# An antibody Fv against a B box domain from Thermoprotei

The target, a B box-type domain-containing protein from Thermoprotei: MSKSILCEVCEERPAIRKCRICGRRVCEKHLSEDGVCAVCTDLMCRVCKARLSVTSCILCGRPICRTCSVELEPGIRMCIHCASNISAKEQEPESGSFGERVEQRHP

The starting Fv: VH: EVQLVQSGAEVKEPGSSVKVSCKASGGTESIYLISWVRQAPGQGLEWMGVILVSYGATNYAQKFQGRVTITADESTTTVYMELSSLRSDDTALYYCARTPFYSYYAPLYRNYFDPWGQGTLVTVSS VL: AIRMTQSPSSLSASVGDRVTITCRASQSVIDRLNWYQQKPGKAPKVLIYGADNLDSGVPSRFSGSGSGTDFTLTISRLQPEDFATYYCQQSIDAPMSFGGGTKVEIK

Binder residues carry H: or L: for the heavy or light chain, target residues have no prefix, and numbering is sequential along each chain. All structures and binding outcomes here were computed, not measured.

The site centered on a loop bearing I58, L59 and C60. The heavy chain covered the first two and reached L72, M78 and I86, while the light chain met C60, R62, P63 and D42. Each step was compared with the reference, the best design up to that point.

## The light chain near D42 and R46

The first step, L:R32Q with L:I92R, was predicted to be strongly deleterious. L:Q32 lost the arginine's hydrogen bond to S56. L:R92 kept the isoleucine's contacts with R62 and P63 and added a hydrogen bond to the D42 backbone, but brought a positive charge close to R46. Repulsion may have outweighed that gain.

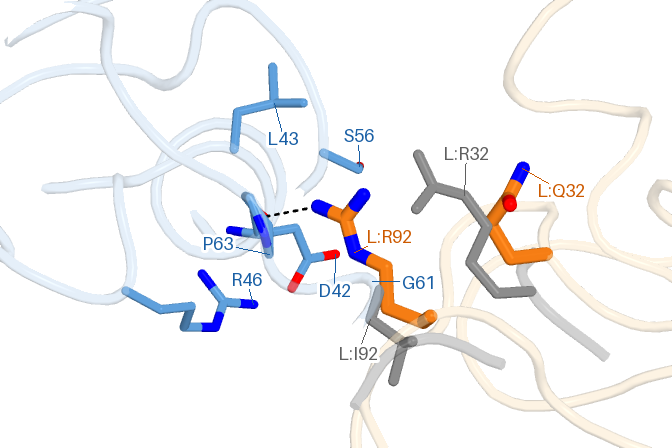
L:I92R and L:R32Q near D42, R46, S56 and P63, with old side chains in gray, new ones in orange and target residues in blue. Dashes in these pictures mark polar contacts in a single prediction; the description keeps to bonds found in a majority of the models.

## The heavy chain across I58, L59 and L72

H:I31N with H:N59I was predicted to be neutral. H:I59 extended its position's contact from L59 to C60 and C82, while H:N31 let go of E73. Neighbors rearranged too: H:V50 left L59, H:L52 left I58, and H:Y55 traded its hydrogen bond to L72 for contact with I86. Gains and losses apparently canceled.

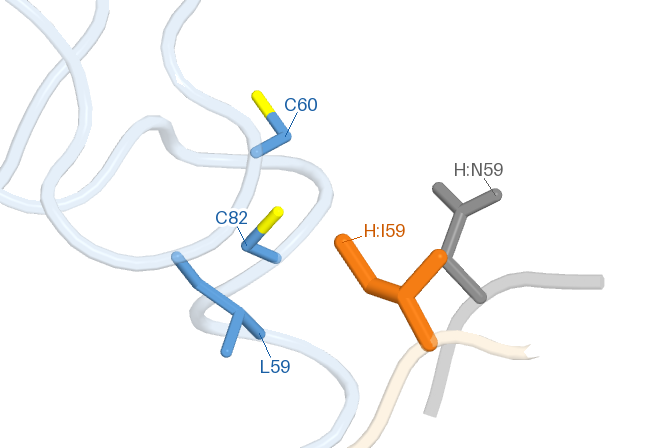
H:N59I beside L59, C60 and C82.

Pairing H:L33A with H:L52F was strongly deleterious in the prediction, leaving no reliable pose. Both leucines had rested against I58, and H:L33 also against L59. Shrinking one and enlarging the other plausibly spoiled a close hydrophobic fit.

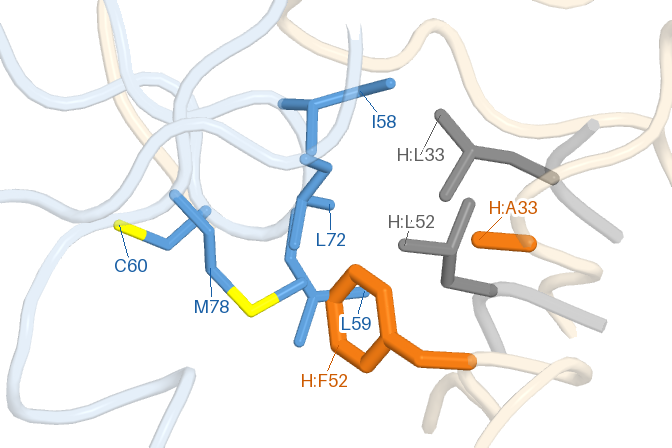
H:L52F and H:L33A laid onto the earlier design's pose, near I58, L59 and L72.

For H:F101Y with H:Y104H, the prediction was neutral. H:Y101 retained the phenylalanine's contact with I76 but not I58, and H:H104 no longer lay against P74. Neither lost contact seemed essential.

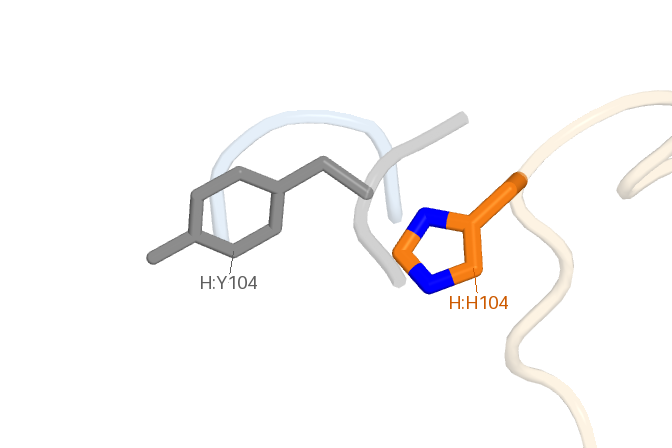
H:Y104H, with the old binder laid onto the new pose and no target residue close enough to draw.

H:Y55I with L:M96D was predicted to be strongly deleterious, and the complex could not be modeled with confidence. H:Y55 had pressed against L72 and hydrogen-bonded to its backbone, a bond an isoleucine side chain cannot make. Aspartate put a charge where L:M96 had touched C60. Either could have been responsible.

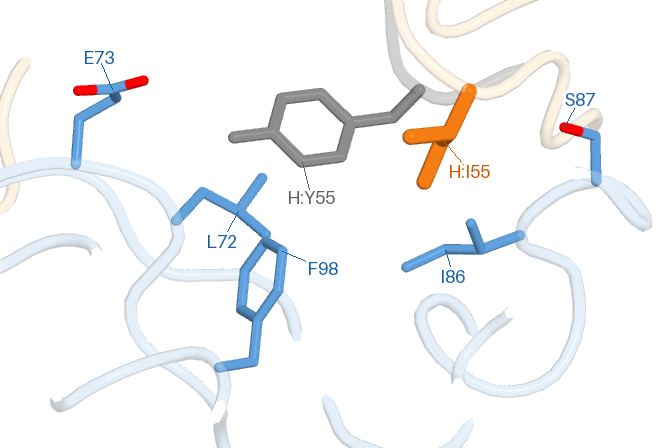
H:Y55I laid onto the earlier design's pose, near L72, E73 and I86.

The next step, H:Y55D with H:G56F, was predicted to be deleterious. The short aspartate only grazed L72 and I86. H:F56 gained a backbone hydrogen bond to K89 and contact with Q91, where glycine had merely brushed N85, but these peripheral additions apparently could not replace the tyrosine.

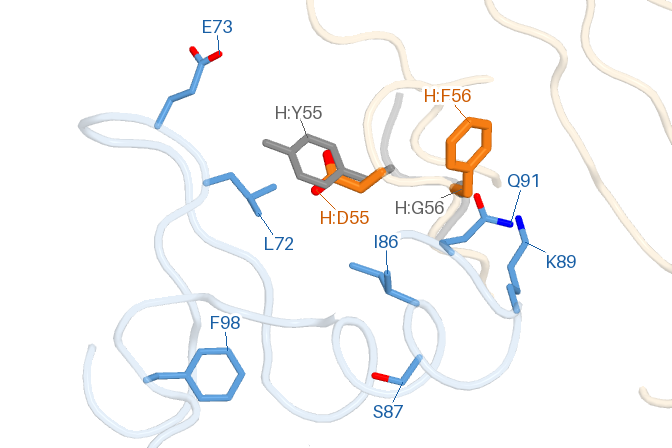
H:Y55D and H:G56F with L72, I86, K89 and Q91.

## The rim, from D42 to P74 and N85

H:T58Q with L:S28K came out neutral in the prediction. Like threonine, H:Q58 only skimmed L59 and N85. L:K28 replaced serine's hydrogen bond to D42 with a salt bridge, perhaps worth little more because water competes for exposed charges.

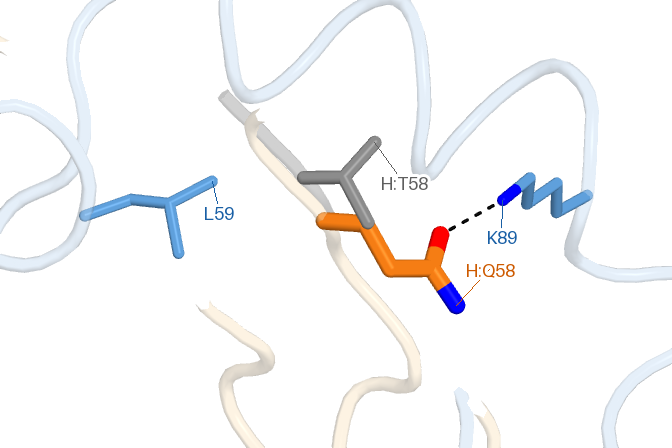
H:T58Q near L59 and K89.

A strongly deleterious effect was predicted for H:L52P with H:Y104N, which yielded no trustworthy pose. The original residues had touched I58 and P74, respectively. Since the P74 contact had already proved dispensable, suspicion fell on proline, which shortens the side chain and constrains the backbone.

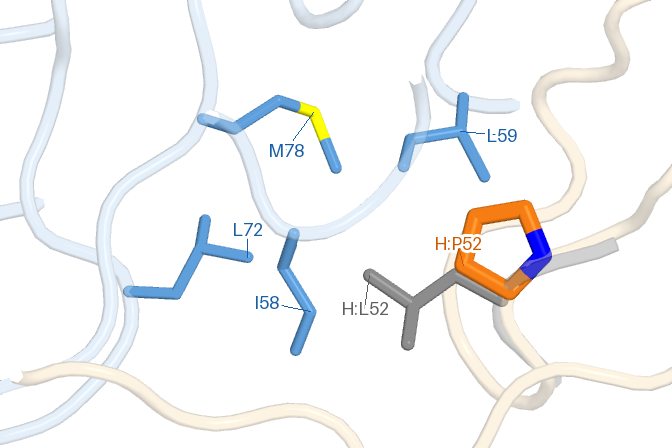
H:L52P laid onto the earlier design's pose, near I58, L59 and M78.

H:Y104V with L:I92K was also predicted to be strongly deleterious. The pose shifted, and H:V104 exchanged contact with P74 for a backbone hydrogen bond to S56. L:K92 lost the isoleucine's hold on R62 and P63, while L:S28 and L:M96 slipped off D42 and C60. As with arginine earlier, position 92 placed a positive charge near R46, strengthening the case for repulsion.

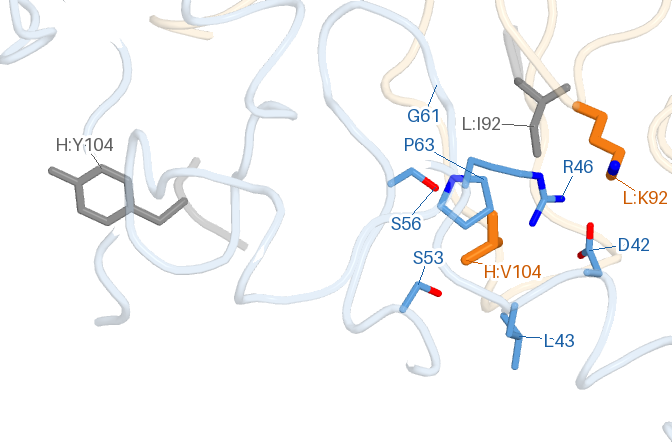
L:I92K and H:Y104V with D42, R46, S56 and P63.

Together, H:G56P and H:Y104Q were predicted to be neutral. H:P56 stayed at the fringe near N85, and H:Q104 made no lasting contact. H:Y55 again swapped its hydrogen bond for contact with I86, suggesting that its ring mattered more than that bond.

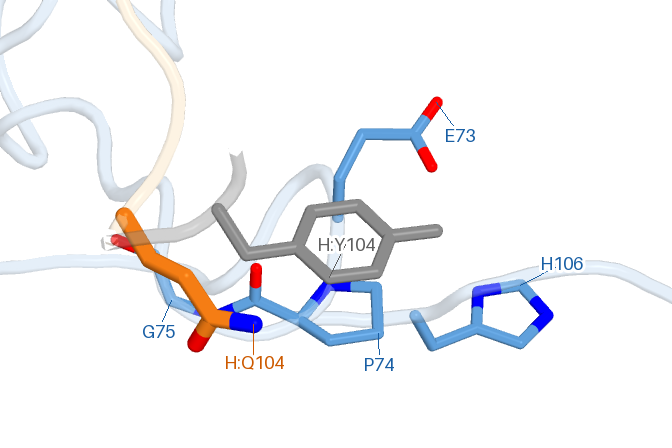
H:Y104Q near E73, P74 and G75.

## The light chain along D42, C60 and R62

The combination of L:I30Y and L:A94V was predicted to be strongly deleterious, with no dependable pose. L:I30 had leaned on D42, and L:A94 had nestled against C60, backbone bonded to backbone. Both replacements were larger, so crowding was a plausible cause.

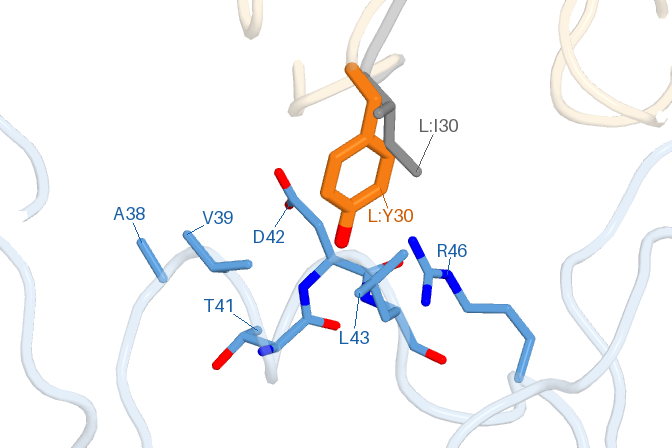
L:I30Y laid onto the earlier design's pose, near D42, L43 and R46.

L:I30G with L:D93S was deleterious in the prediction. Glycine kept only a trace of the D42 contact, and serine gave up the aspartate's salt bridge and packing with R62. Both losses could have contributed.

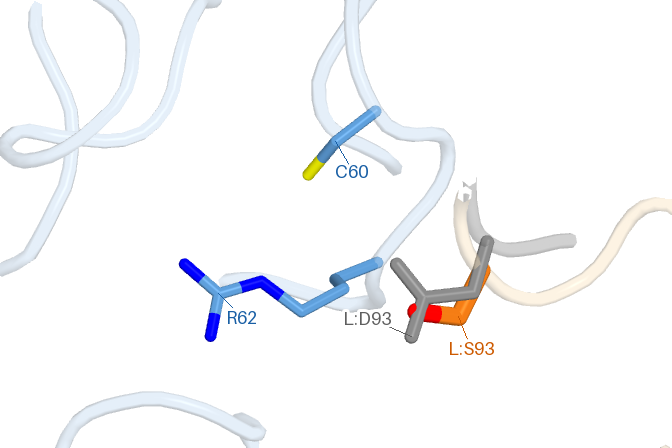
L:D93S beside C60 and R62.

## CDR-H2 and CDR-H3 around the central loop

H:V50I with H:L108F had a neutral predicted effect. H:I50 still met L59, but the pose moved, H:I31 left E73, and H:F108 only grazed S53 and S56, whereas leucine had sat against T55 and S56. The extra bulk brought no evident gain.

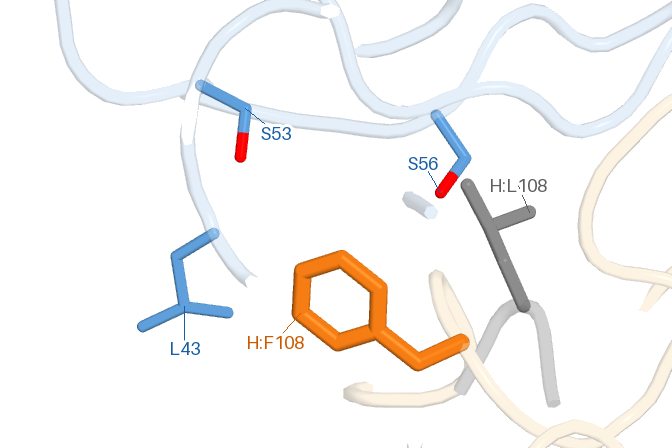
H:L108F near L43, S53 and S56, with the old binder laid onto the new pose.

H:G56R with H:T58H was likewise predicted to be neutral. In a shifted pose, these formerly marginal positions formed backbone hydrogen bonds, H:R56 with S87 and H:H58 with N85, and the histidine also bonded to S87. However, the arginine lay against the like-charged K89, which may have offset the gains.

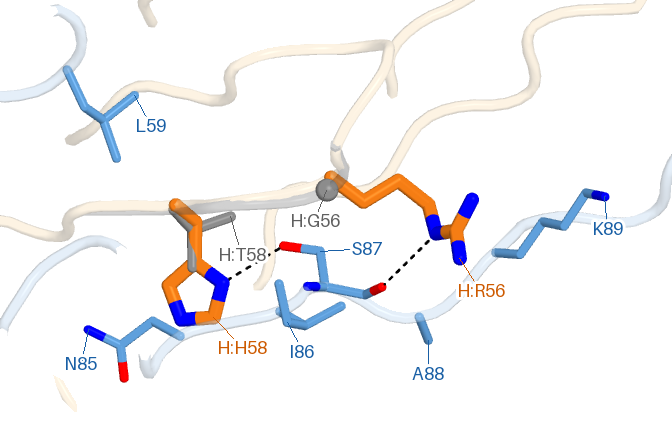
H:T58H and H:G56R near N85, S87 and K89, with the old binder laid onto the new pose.

H:N59Y with L:R32H was predicted to be beneficial and became the reference. Where asparagine had touched only L59, tyrosine also covered C60 and C82 and hydrogen-bonded to R62. L:H32 lost the bond to S56 and L:M96 left C60, but H:Y109 engaged S56 and H:L108 reached P63. Isoleucine at position 59 had touched the same hydrophobic trio in a neutral step, so the aromatic ring, its hydroxyl or the CDR-H3 adjustment may have made the difference.

Losing the S56 bond here also suggested that L:I92R had been the costlier substitution in the first step.

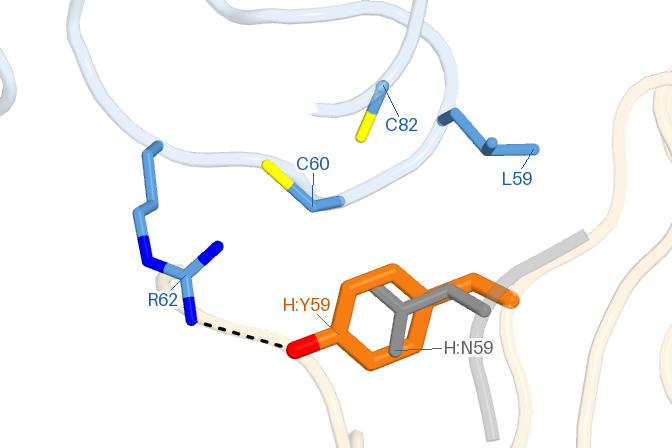
H:N59Y with L59, C60, R62 and C82.

On this new reference, H:F101I with H:P107R was predicted to be beneficial and was carried forward. H:I101 gave up the phenylalanine's contacts with I58 and I76. H:R107 preserved proline's backbone hydrogen bond to T55 and added packing against V54. That contact, or a less constrained loop, may have helped, though the two substitutions were never separated.

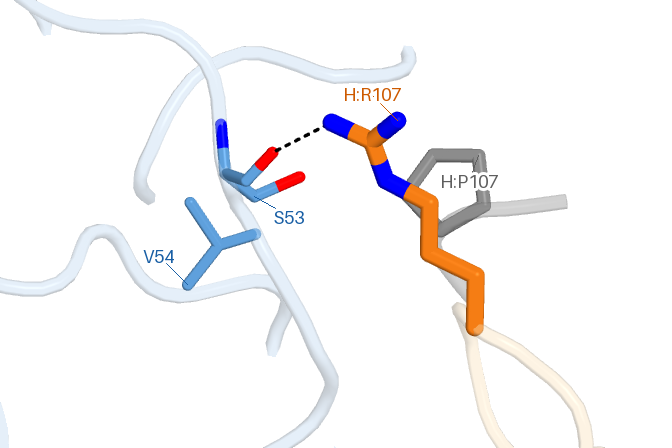
H:P107R beside S53 and V54.

## The whole interface

The best design combined H:N59Y, H:F101I, H:P107R and L:R32H: VH: EVQLVQSGAEVKEPGSSVKVSCKASGGTESIYLISWVRQAPGQGLEWMGVILVSYGATYYAQKFQGRVTITADESTTTVYMELSSLRSDDTALYYCARTPIYSYYARLYRNYFDPWGQGTLVTVSS VL: AIRMTQSPSSLSASVGDRVTITCRASQSVIDHLNWYQQKPGKAPKVLIYGADNLDSGVPSRFSGSGSGTDFTLTISRLQPEDFATYYCQQSIDAPMSFGGGTKVEIK

It was predicted to bind far better than the starting Fv, with a confidently modeled interface. H:Y104 and H:Y109 now lay against I58, and H:Y59 kept its packing, although its hydrogen bond to R62 did not persist.

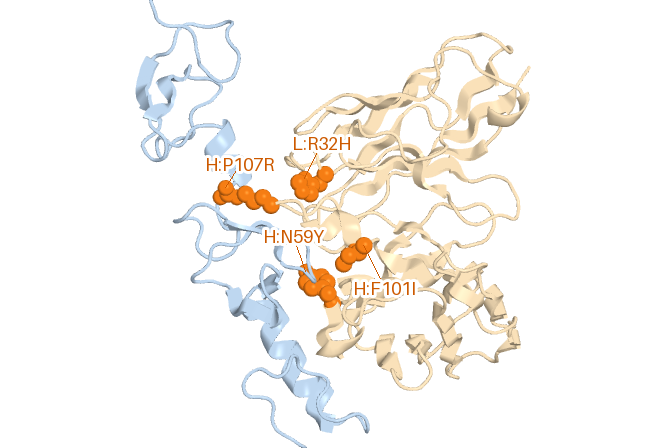
The final complex, with the target in pale blue, the binder in pale orange and side chains that differ from the start as orange spheres.

The predictions favored close hydrophobic coverage of I58, L59 and C60: leucine at H:52 and probably H:33, a small aliphatic residue at H:50, and tyrosine at H:59 reaching C82. They also favored tyrosine at H:55 against L72, and a CDR-H3 that followed V54 to S56 with arginine at H:107. On the light chain, the preferred arrangement was isoleucine at L:30 and L:92, alanine at L:94 bonded to the C60 backbone, and aspartate at L:93 facing R62.

Because substitutions came in pairs, these preferences remained inferences. The predictions argued against positive charge at L:92 near R46, against removing the H:55 ring, and against resizing the snug residues around I58 and C60. Extra rim contacts from H:56 and H:58 brought no predicted benefit.